# Nanobody design against an archaeal arginase family protein

This site asks a binder to cover hydrophobic side chains on a helical surface crowded with both acidic and basic groups. Covering a charged group displaces its water, a cost that a well-placed polar partner can repay. The target is an arginase family protein from Archaea, and the binder is a nanobody.

Target sequence: MQIIRVRLVSSEETKGCEKAPVEIIRKLKSIEGNEKRKLLEFGRMNLEEIHVDLKKKEEANYLVFKNSQEIFEKNFKSFFIGGDHSISYSILKAFNKVEKVPLLVIFDAHVDCISCDKLEERGWLRKLVEEGFSEKRVILISSRNFIEEEISFLKKLGIRVFGPDVLQEDLEGVCDLVMERARLSTGFYISIDIDCVDPAHAPGSVYLEPGGLSSRDLIYLIKRLSLLENFRGADIVNINPDKDVNEMTVKLGAKLLSEML

Starting nanobody: QVQLQESGGGLVQAGGSLRLSCAASGSSSTPNAMGWYRQAPGKQREFVAISVRTVIDYAGSVKGRFTISRDNAKNTVYLQMNSLEPEDTAVYYCNVEVQGKQYWGQGTQVTVSA

Predicted structure:
Amino acid sequence: MQIIRVRLVSSEETKGCEKAPVEIIRKLKSIEGNEKRKLLEFGRMNLEEIHVDLKKKEEANYLVFKNSQEIFEKNFKSFFIGGDHSISYSILKAFNKVEKVPLLVIFDAHVDCISCDKLEERGWLRKLVEEGFSEKRVILISSRNFIEEEISFLKKLGIRVFGPDVLQEDLEGVCDLVMERARLSTGFYISIDIDCVDPAHAPGSVYLEPGGLSSRDLIYLIKRLSLLENFRGADIVNINPDKDVNEMTVKLGAKLLSEML
Amino acid sequence: QVQLQESGGGLVQAGGSLRLSCAASGSSSTPNAMGWYRQAPGKQREFVAISVRTVIDYAGSVKGRFTISRDNAKNTVYLQMNSLEPEDTAVYYCNVEVQGKQYWGQGTQVTVSA
Repeated sequence: MQIIRVRLVSSEETKGCEKAPVEIIRKLKSIEGNEKRKLLEFGRMNLEEIHVDLKKKEEANYLVFKNSQEIFEKNFKSFFIGGDHSISYSILKAFNKVEKVPLLVIFDAHVDCISCDKLEERGWLRKLVEEGFSEKRVILISSRNFIEEEISFLKKLGIRVFGPDVLQEDLEGVCDLVMERARLSTGFYISIDIDCVDPAHAPGSVYLEPGGLSSRDLIYLIKRLSLLENFRGADIVNINPDKDVNEMTVKLGAKLLSEML
Repeated sequence: QVQLQESGGGLVQAGGSLRLSCAASGSSSTPNAMGWYRQAPGKQREFVAISVRTVIDYAGSVKGRFTISRDNAKNTVYLQMNSLEPEDTAVYYCNVEVQGKQYWGQGTQVTVSA
């Protein structure tokens, strides 16, 4: 079981997120057991970092891609701690090369489908899909803030979005459905932008989008998904310790990780 | 042991319609999830439609043309396929989940001619 720090940010808005991996690991050390009553034994976890130079973004992204490919080839489950959501582009590019029939499940207040000249955290999914990750293998959950460009892109490609209304109406039904889709992949990956959670539960988010998931509902979803035999790993991104309140968001990041281990 | 019986496949011209059905037998429990998948020659199996609790979902390529429905009294799922295109040609598989266990039908051939 691998835990990998990726201290990379792509924009001024996400500056500070590169501090999250250290803070999240610090909080993870204090968690002895999870809700499944599994002892975590932090001292036996394999901790690594993909060392990047923030002044050399293209090289940094290439390193994330190459190291992630090697990590997926050597490890059944791998957990990445960002950074901002731009890291998921390189990680999922690598996952796509390793996994025969991948599924990507994204928890995000946004859809990250803005057209950008360079890789940025609000455009990473669009870039990934345009470069060959099948749109049929992407599921977005909790997305609730869009611009017209993104709506058009999602609608044109038919990318699945489970928004707040259906989550409120039947959370268990959405979970069961996503689990059925995931079971039929050869391996699936969960990307967690912490802003999928309501700001009242995750104040240290980069973007404070009202009407998000409770921390309880997010934990429910990722616990169930992580029980599947073909779960290959996850990332947690867009936690900014500089914007946090009483370490609530950093602690939530550590809690989420502990429930997927 | 749950057994699945699929029916309704066949040959149809482009623009036509077919209705697939799949009955689940041998279970005392109502299936939690019932759905349809398809596999075209030389391609990987792909998702088509699923019904779980109150939630229904479709692949983007069939949305608006295909309709999934269930009759829980008969433990049967249906796929109404309208405005069929040659690209819809595939073996269609029923999939159900009962008490956490997955079951697959043998598949039914759907062929859409130009």

Numbering runs sequentially along each chain, without an antibody scheme. All structures and binding outcomes here come from computation, not experiment. Each trial makes replacements in the incumbent, the best design so far, and is compared with it.

## Trial 1

Following A33L, T54I and I56M, the target is predicted to be bound less well than by the incumbent, here the starting design. No reliable pose emerges. In the incumbent, Ala33 in CDR1 rests against target Glu180, while in CDR2 Ile56 grazes target Leu177 and Thr54 hydrogen-bonds to target Asp170. Isoleucine lacks threonine's hydroxyl, which may contribute.

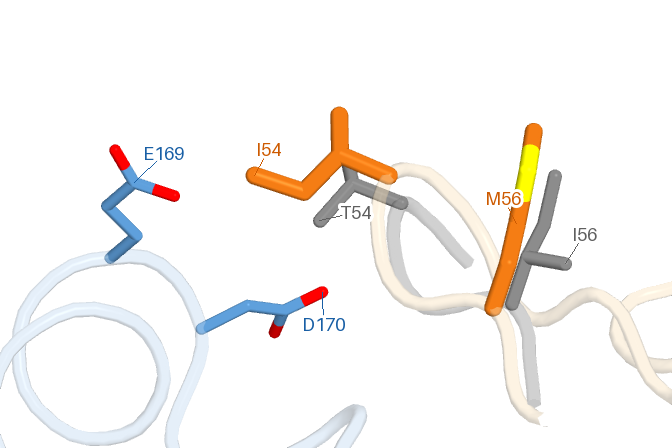
T54I and I56M beside target Glu169 and Asp170, with old side chains gray, new ones orange and target residues blue. Here and below, any dashes link polar atoms that lie close in one sampled model; the description keeps to bonds found in a majority of the models.

## Trial 2

The V52T, Y58W and N95D variant, modelled with the target, is seemingly a much weaker binder. Its placement is uncertain. Binder Val52 lies against target Asp176 and Leu177, where threonine would bring polarity to a partly hydrophobic contact. Binder Tyr58 and Asn95 have no steady partners, so contacts cannot explain their role.

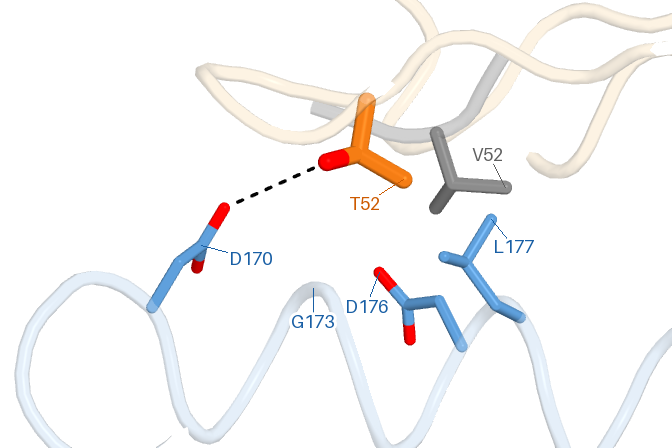
V52T with target Asp170, Gly173, Asp176 and Leu177.

## Trial 3

With A33S, V55I and D57S applied, binding is presumably much reduced. The model settles on no pose. Binder Val55 nestles among target Val166, Asp170, Gly173, Val174 and Leu177, where isoleucine may be too large. Serine cannot keep the salt bridges from binder Asp57 to target Arg160 and Arg181.

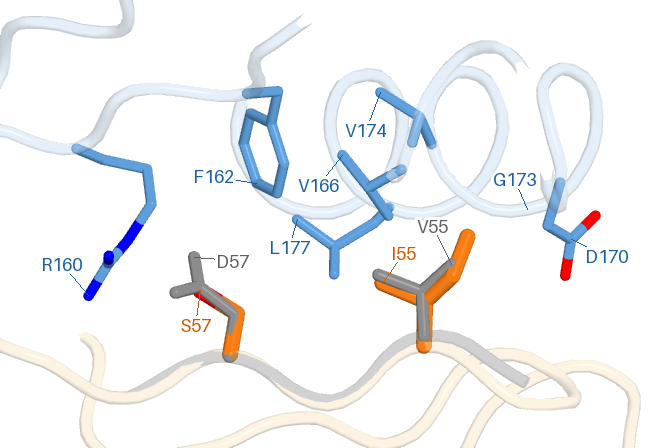
V55I and D57S laid onto the incumbent's pose, near target Arg160, Val166, Val174 and Leu177.

## Trial 4

The I50L, D57P and Y58L variant's predicted binding falls far below the incumbent's, with no dependable pose. Leucine preserves the hydrophobic character of binder Ile50, which contacts target Leu177 and Glu180. Proline removes the charge at 57 and constrains the backbone, making it the likelier culprit.

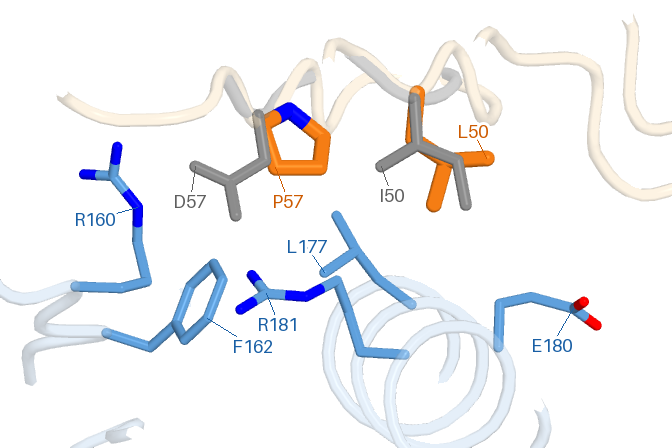
D57P and I50L laid onto the incumbent's pose, near target Arg160, Leu177, Glu180 and Arg181.

## Trial 5

Following V52A, I56T and Q102S, the target is expected to be bound better, and this variant becomes the incumbent. Binder Ala52 keeps valine's contacts with target Asp176 and Leu177 using less bulk. Binder Thr56 gains a backbone hydrogen bond to target Arg160, and binder Lys63 no longer sits near that like charge.

In CDR3, Ser102 retains the hydrogen bond to target Glu180 but stops leaning on target Arg183, which binder Glu97 now lies against. Any of the replacements could account for the gain.

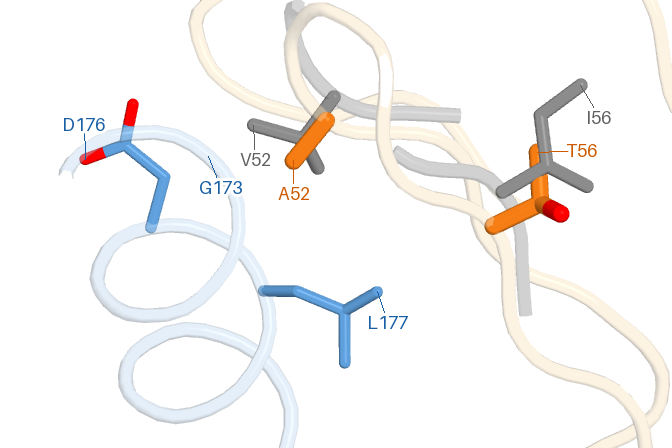
V52A and I56T with target Gly173, Asp176 and Leu177.

## Trial 6

The modelled T30R, D57N and E97Q variant appears to bind much more weakly, and its pose is unresolved. Binder Thr30 has no steady contact to lose, and Gln97 would remove a like charge beside target Glu180. Asn57 keeps aspartate's shape without its charge, suggesting that the neighboring target arginines need an anion.

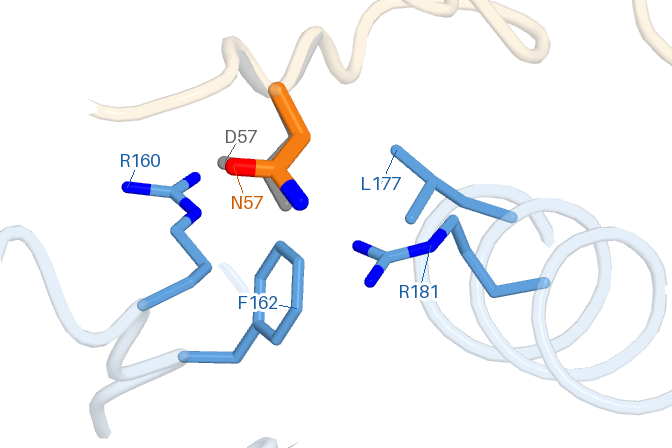
D57N with target Arg160, Phe162, Leu177 and Arg181.

## Trial 7

With T54F, D57Y and G100R applied, predicted binding drops sharply. No convincing complex forms. Aromatic rings displace the binder's polar partners for target Asp170, Arg160 and Arg181. In CDR3, arginine at 100 may also repel target Arg183, which the glycine only brushes.

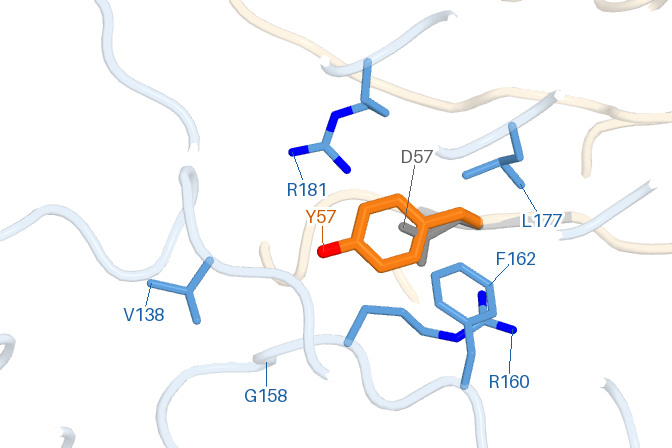
D57Y laid onto the incumbent's pose, near target Arg160, Phe162 and Arg181.

## Trial 8

The R53Y, T54V and G100W variant is computed to underperform the incumbent by a wide margin, without a trustworthy pose. Binder Arg53 forms salt bridges with target Asp170 and Glu172, which tyrosine cannot do. Val54 matches threonine's shape but lacks its hydroxyl, so this acidic patch probably goes poorly satisfied.

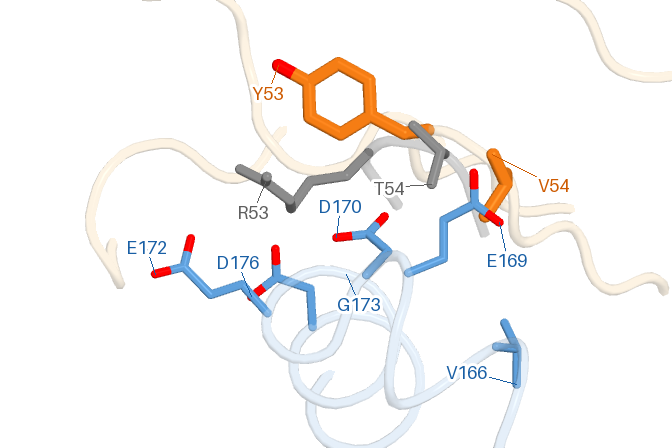
R53Y and T54V with target Asp170, Glu172 and Gly173.

## Trial 9

Following A52V, R53S and G100N, the target is predicted to be bound far less well. The binder's position is indeterminate. Valine at 52 is already accommodated in the starting design, so suspicion falls more on Ser53, which is short and uncharged where arginine reaches the target's acids.

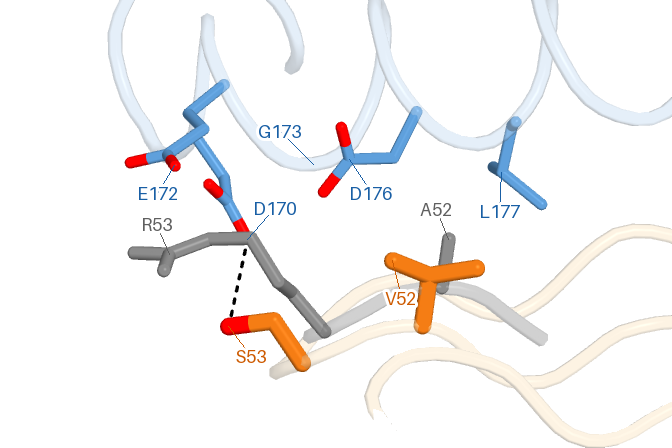
A52V and R53S with target Asp170, Glu172, Asp176 and Leu177.

## Trial 10

The R53I, D57S and N95S variant is seemingly a far weaker binder when modelled, and cannot be placed reliably. It removes the charges behind both sets of CDR2 salt bridges. Binder Asn95 only skims target Glu180 and Leu184, so its replacement probably matters less.

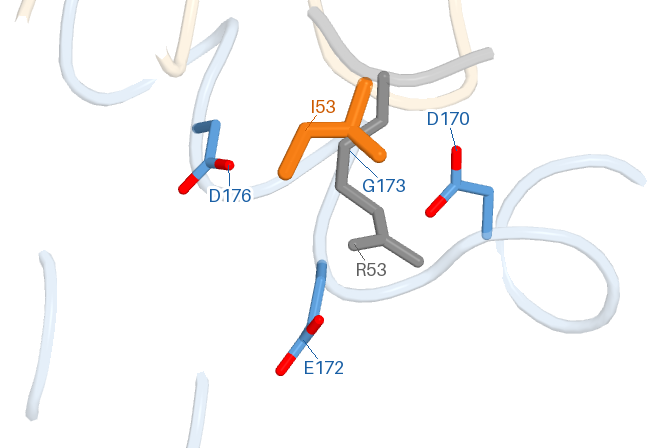
R53I laid onto the incumbent's pose, near target Asp170, Glu172, Gly173 and Asp176.

## Trial 11

With N32K, R53K and S102R applied, binding is presumably reduced. Binder Lys53 stays positive but hardly reaches target Asp170 and loses both salt bridges, suggesting that arginine's broad guanidinium group matters. Binder Val55 also slips off target Gly173 and Val174.

Binder Lys32, replacing an asparagine that grazes target Asp176, pairs with target Glu172. Binder Arg102 turns serine's hydrogen bond to target Glu180 into a salt bridge. These new charges sit near target Arg224 and Arg183 respectively, which may offset their benefit.

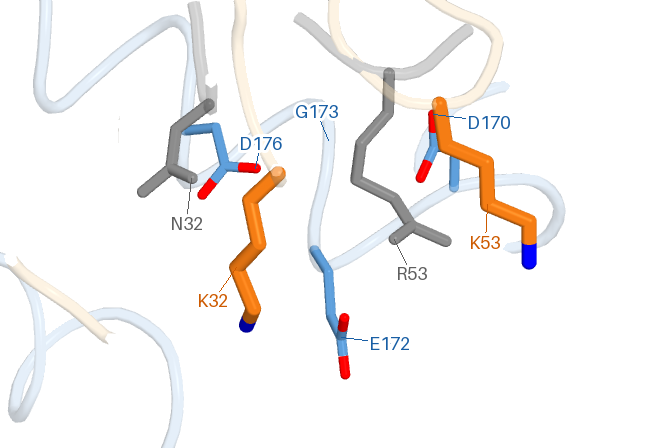
R53K and N32K with target Asp170, Glu172 and Asp176.

## Trial 12

The I50K, D57S and G100D variant's expected binding trails the incumbent's badly, and no clear pose is found. Lys50 would put a charge against target Leu177, while Ser57 again leaves target Arg160 and Arg181 without their acidic partner. Either could be costly.

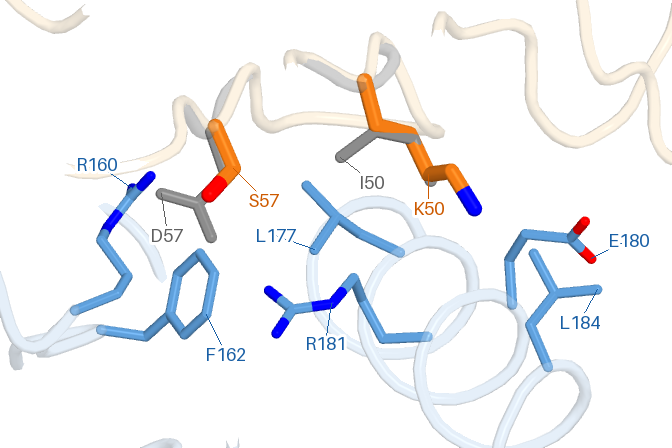
D57S and I50K laid onto the incumbent's pose, near target Arg160, Leu177 and Arg181.

## Trial 13

Following N95G, E97H and Q99N in CDR3, the target is predicted to be bound better, making this variant the incumbent. Binder His97 lies against target Arg183 and hydrogen-bonds to it, without glutamate's like charge beside target Glu180. That relief plausibly helps, though it is not tested alone.

Binder Gly95 and Asn99 make no steady contacts. Binder Ile50 gains contact with target Arg181, while Ser102 loses its hydrogen bond to target Glu180.

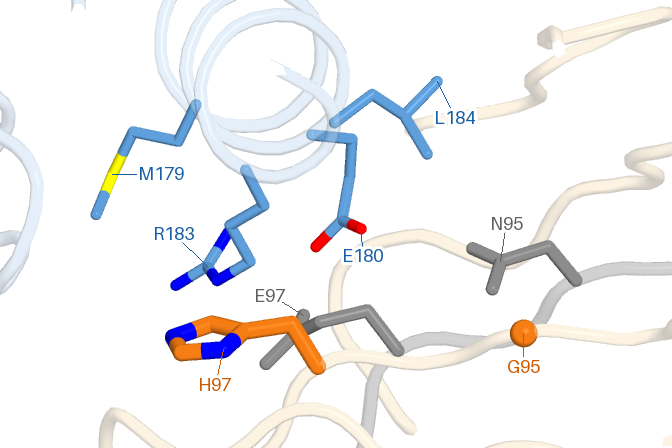
E97H and N95G with target Glu180, Arg183 and Leu184.

## Trial 14

The I50L, Y58T and G100Q variant, modelled in complex, is seemingly a much stronger binder, and it becomes the incumbent. Binder Leu50 keeps contact with target Leu177 and Arg181 but leaves Glu180, which binder His97 now rests against. The starting design's salt bridge between framework Glu46 and target Lys136 reappears.

Binder Thr58 and Gln100 have no steady partners, and these modest shifts do not explain so large a gain. Leucine at 50 is evidently acceptable here, which supports suspecting proline in trial 4.

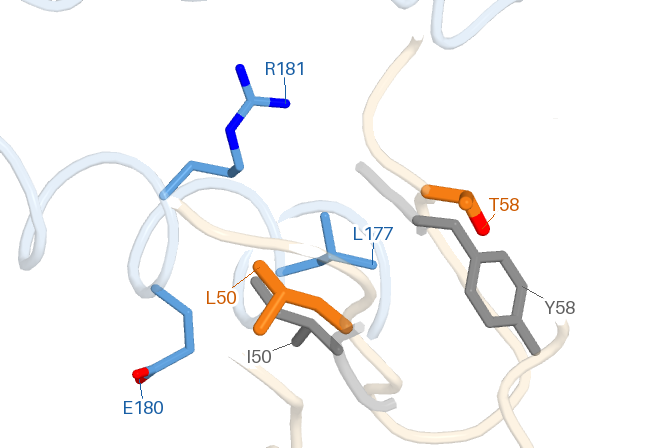
I50L and Y58T with target Leu177, Glu180 and Arg181.

## Trial 15

With R53S, V55I and S102L applied, predicted binding is greatly reduced, and no secure pose remains. Ser53 forfeits the salt bridges to target Asp170 and Glu172, and Ile55 may crowd a niche that now includes target Phe162. Binder Ser102 has only glancing contacts to lose.

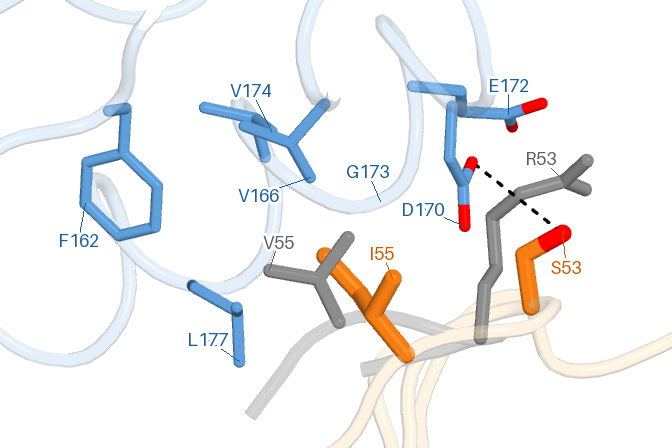
V55I and R53S with target Phe162, Val166, Asp170 and Glu172.

## The resulting design

The best design comes from trial 14 and carries I50L, V52A, I56T, Y58T, N95G, E97H, Q99N, G100Q and Q102S. Its interface is confidently modelled, and its predicted binding far exceeds the starting design's.

Final nanobody: QVQLQESGGGLVQAGGSLRLSCAASGSSSTPNAMGWYRQAPGKQREFVALSARTVTDTAGSVKGRFTISRDNAKNTVYLQMNSLEPEDTAVYYCGVHVNQKSYWGQGTQVTVSA

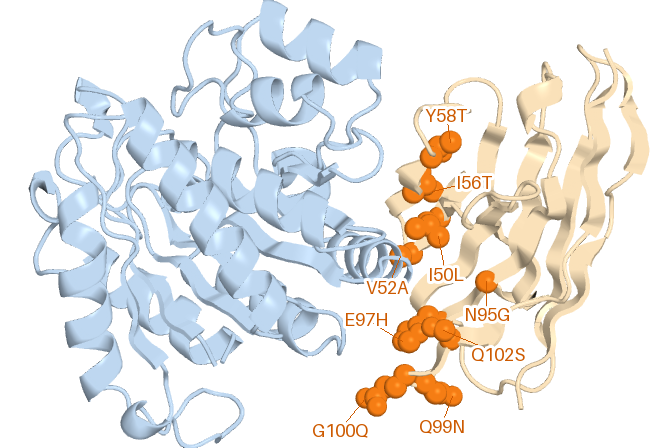
The final complex, with the target pale blue, the binder pale orange and side chains that differ from the start as orange spheres.

## What the target wants

The predictions favor a CDR2 that answers both charged patches: Arg53 and Thr54 for the target's acidic Asp170 and Glu172 region, and Asp57 for target Arg160 and Arg181. Compact hydrophobic side chains, binder Leu50, Ala52 and Val55, cover target Leu177, while the backbone of binder Thr56 bonds to target Arg160.

Further along, the models favor a small Ala33 against target Glu180 and a hydrogen-bonding His97 against target Arg183. Framework Tyr37, Phe47 and Glu46 meet target Leu184, Arg181 and Lys136 respectively.

The predictions disfavor removing the charge at 57, replacing Arg53 even with lysine, making 54 hydrophobic or enlarging Val55. Because every trial combines replacements, these preferences remain inferences, best supported by the repeated losses at 53 and 57.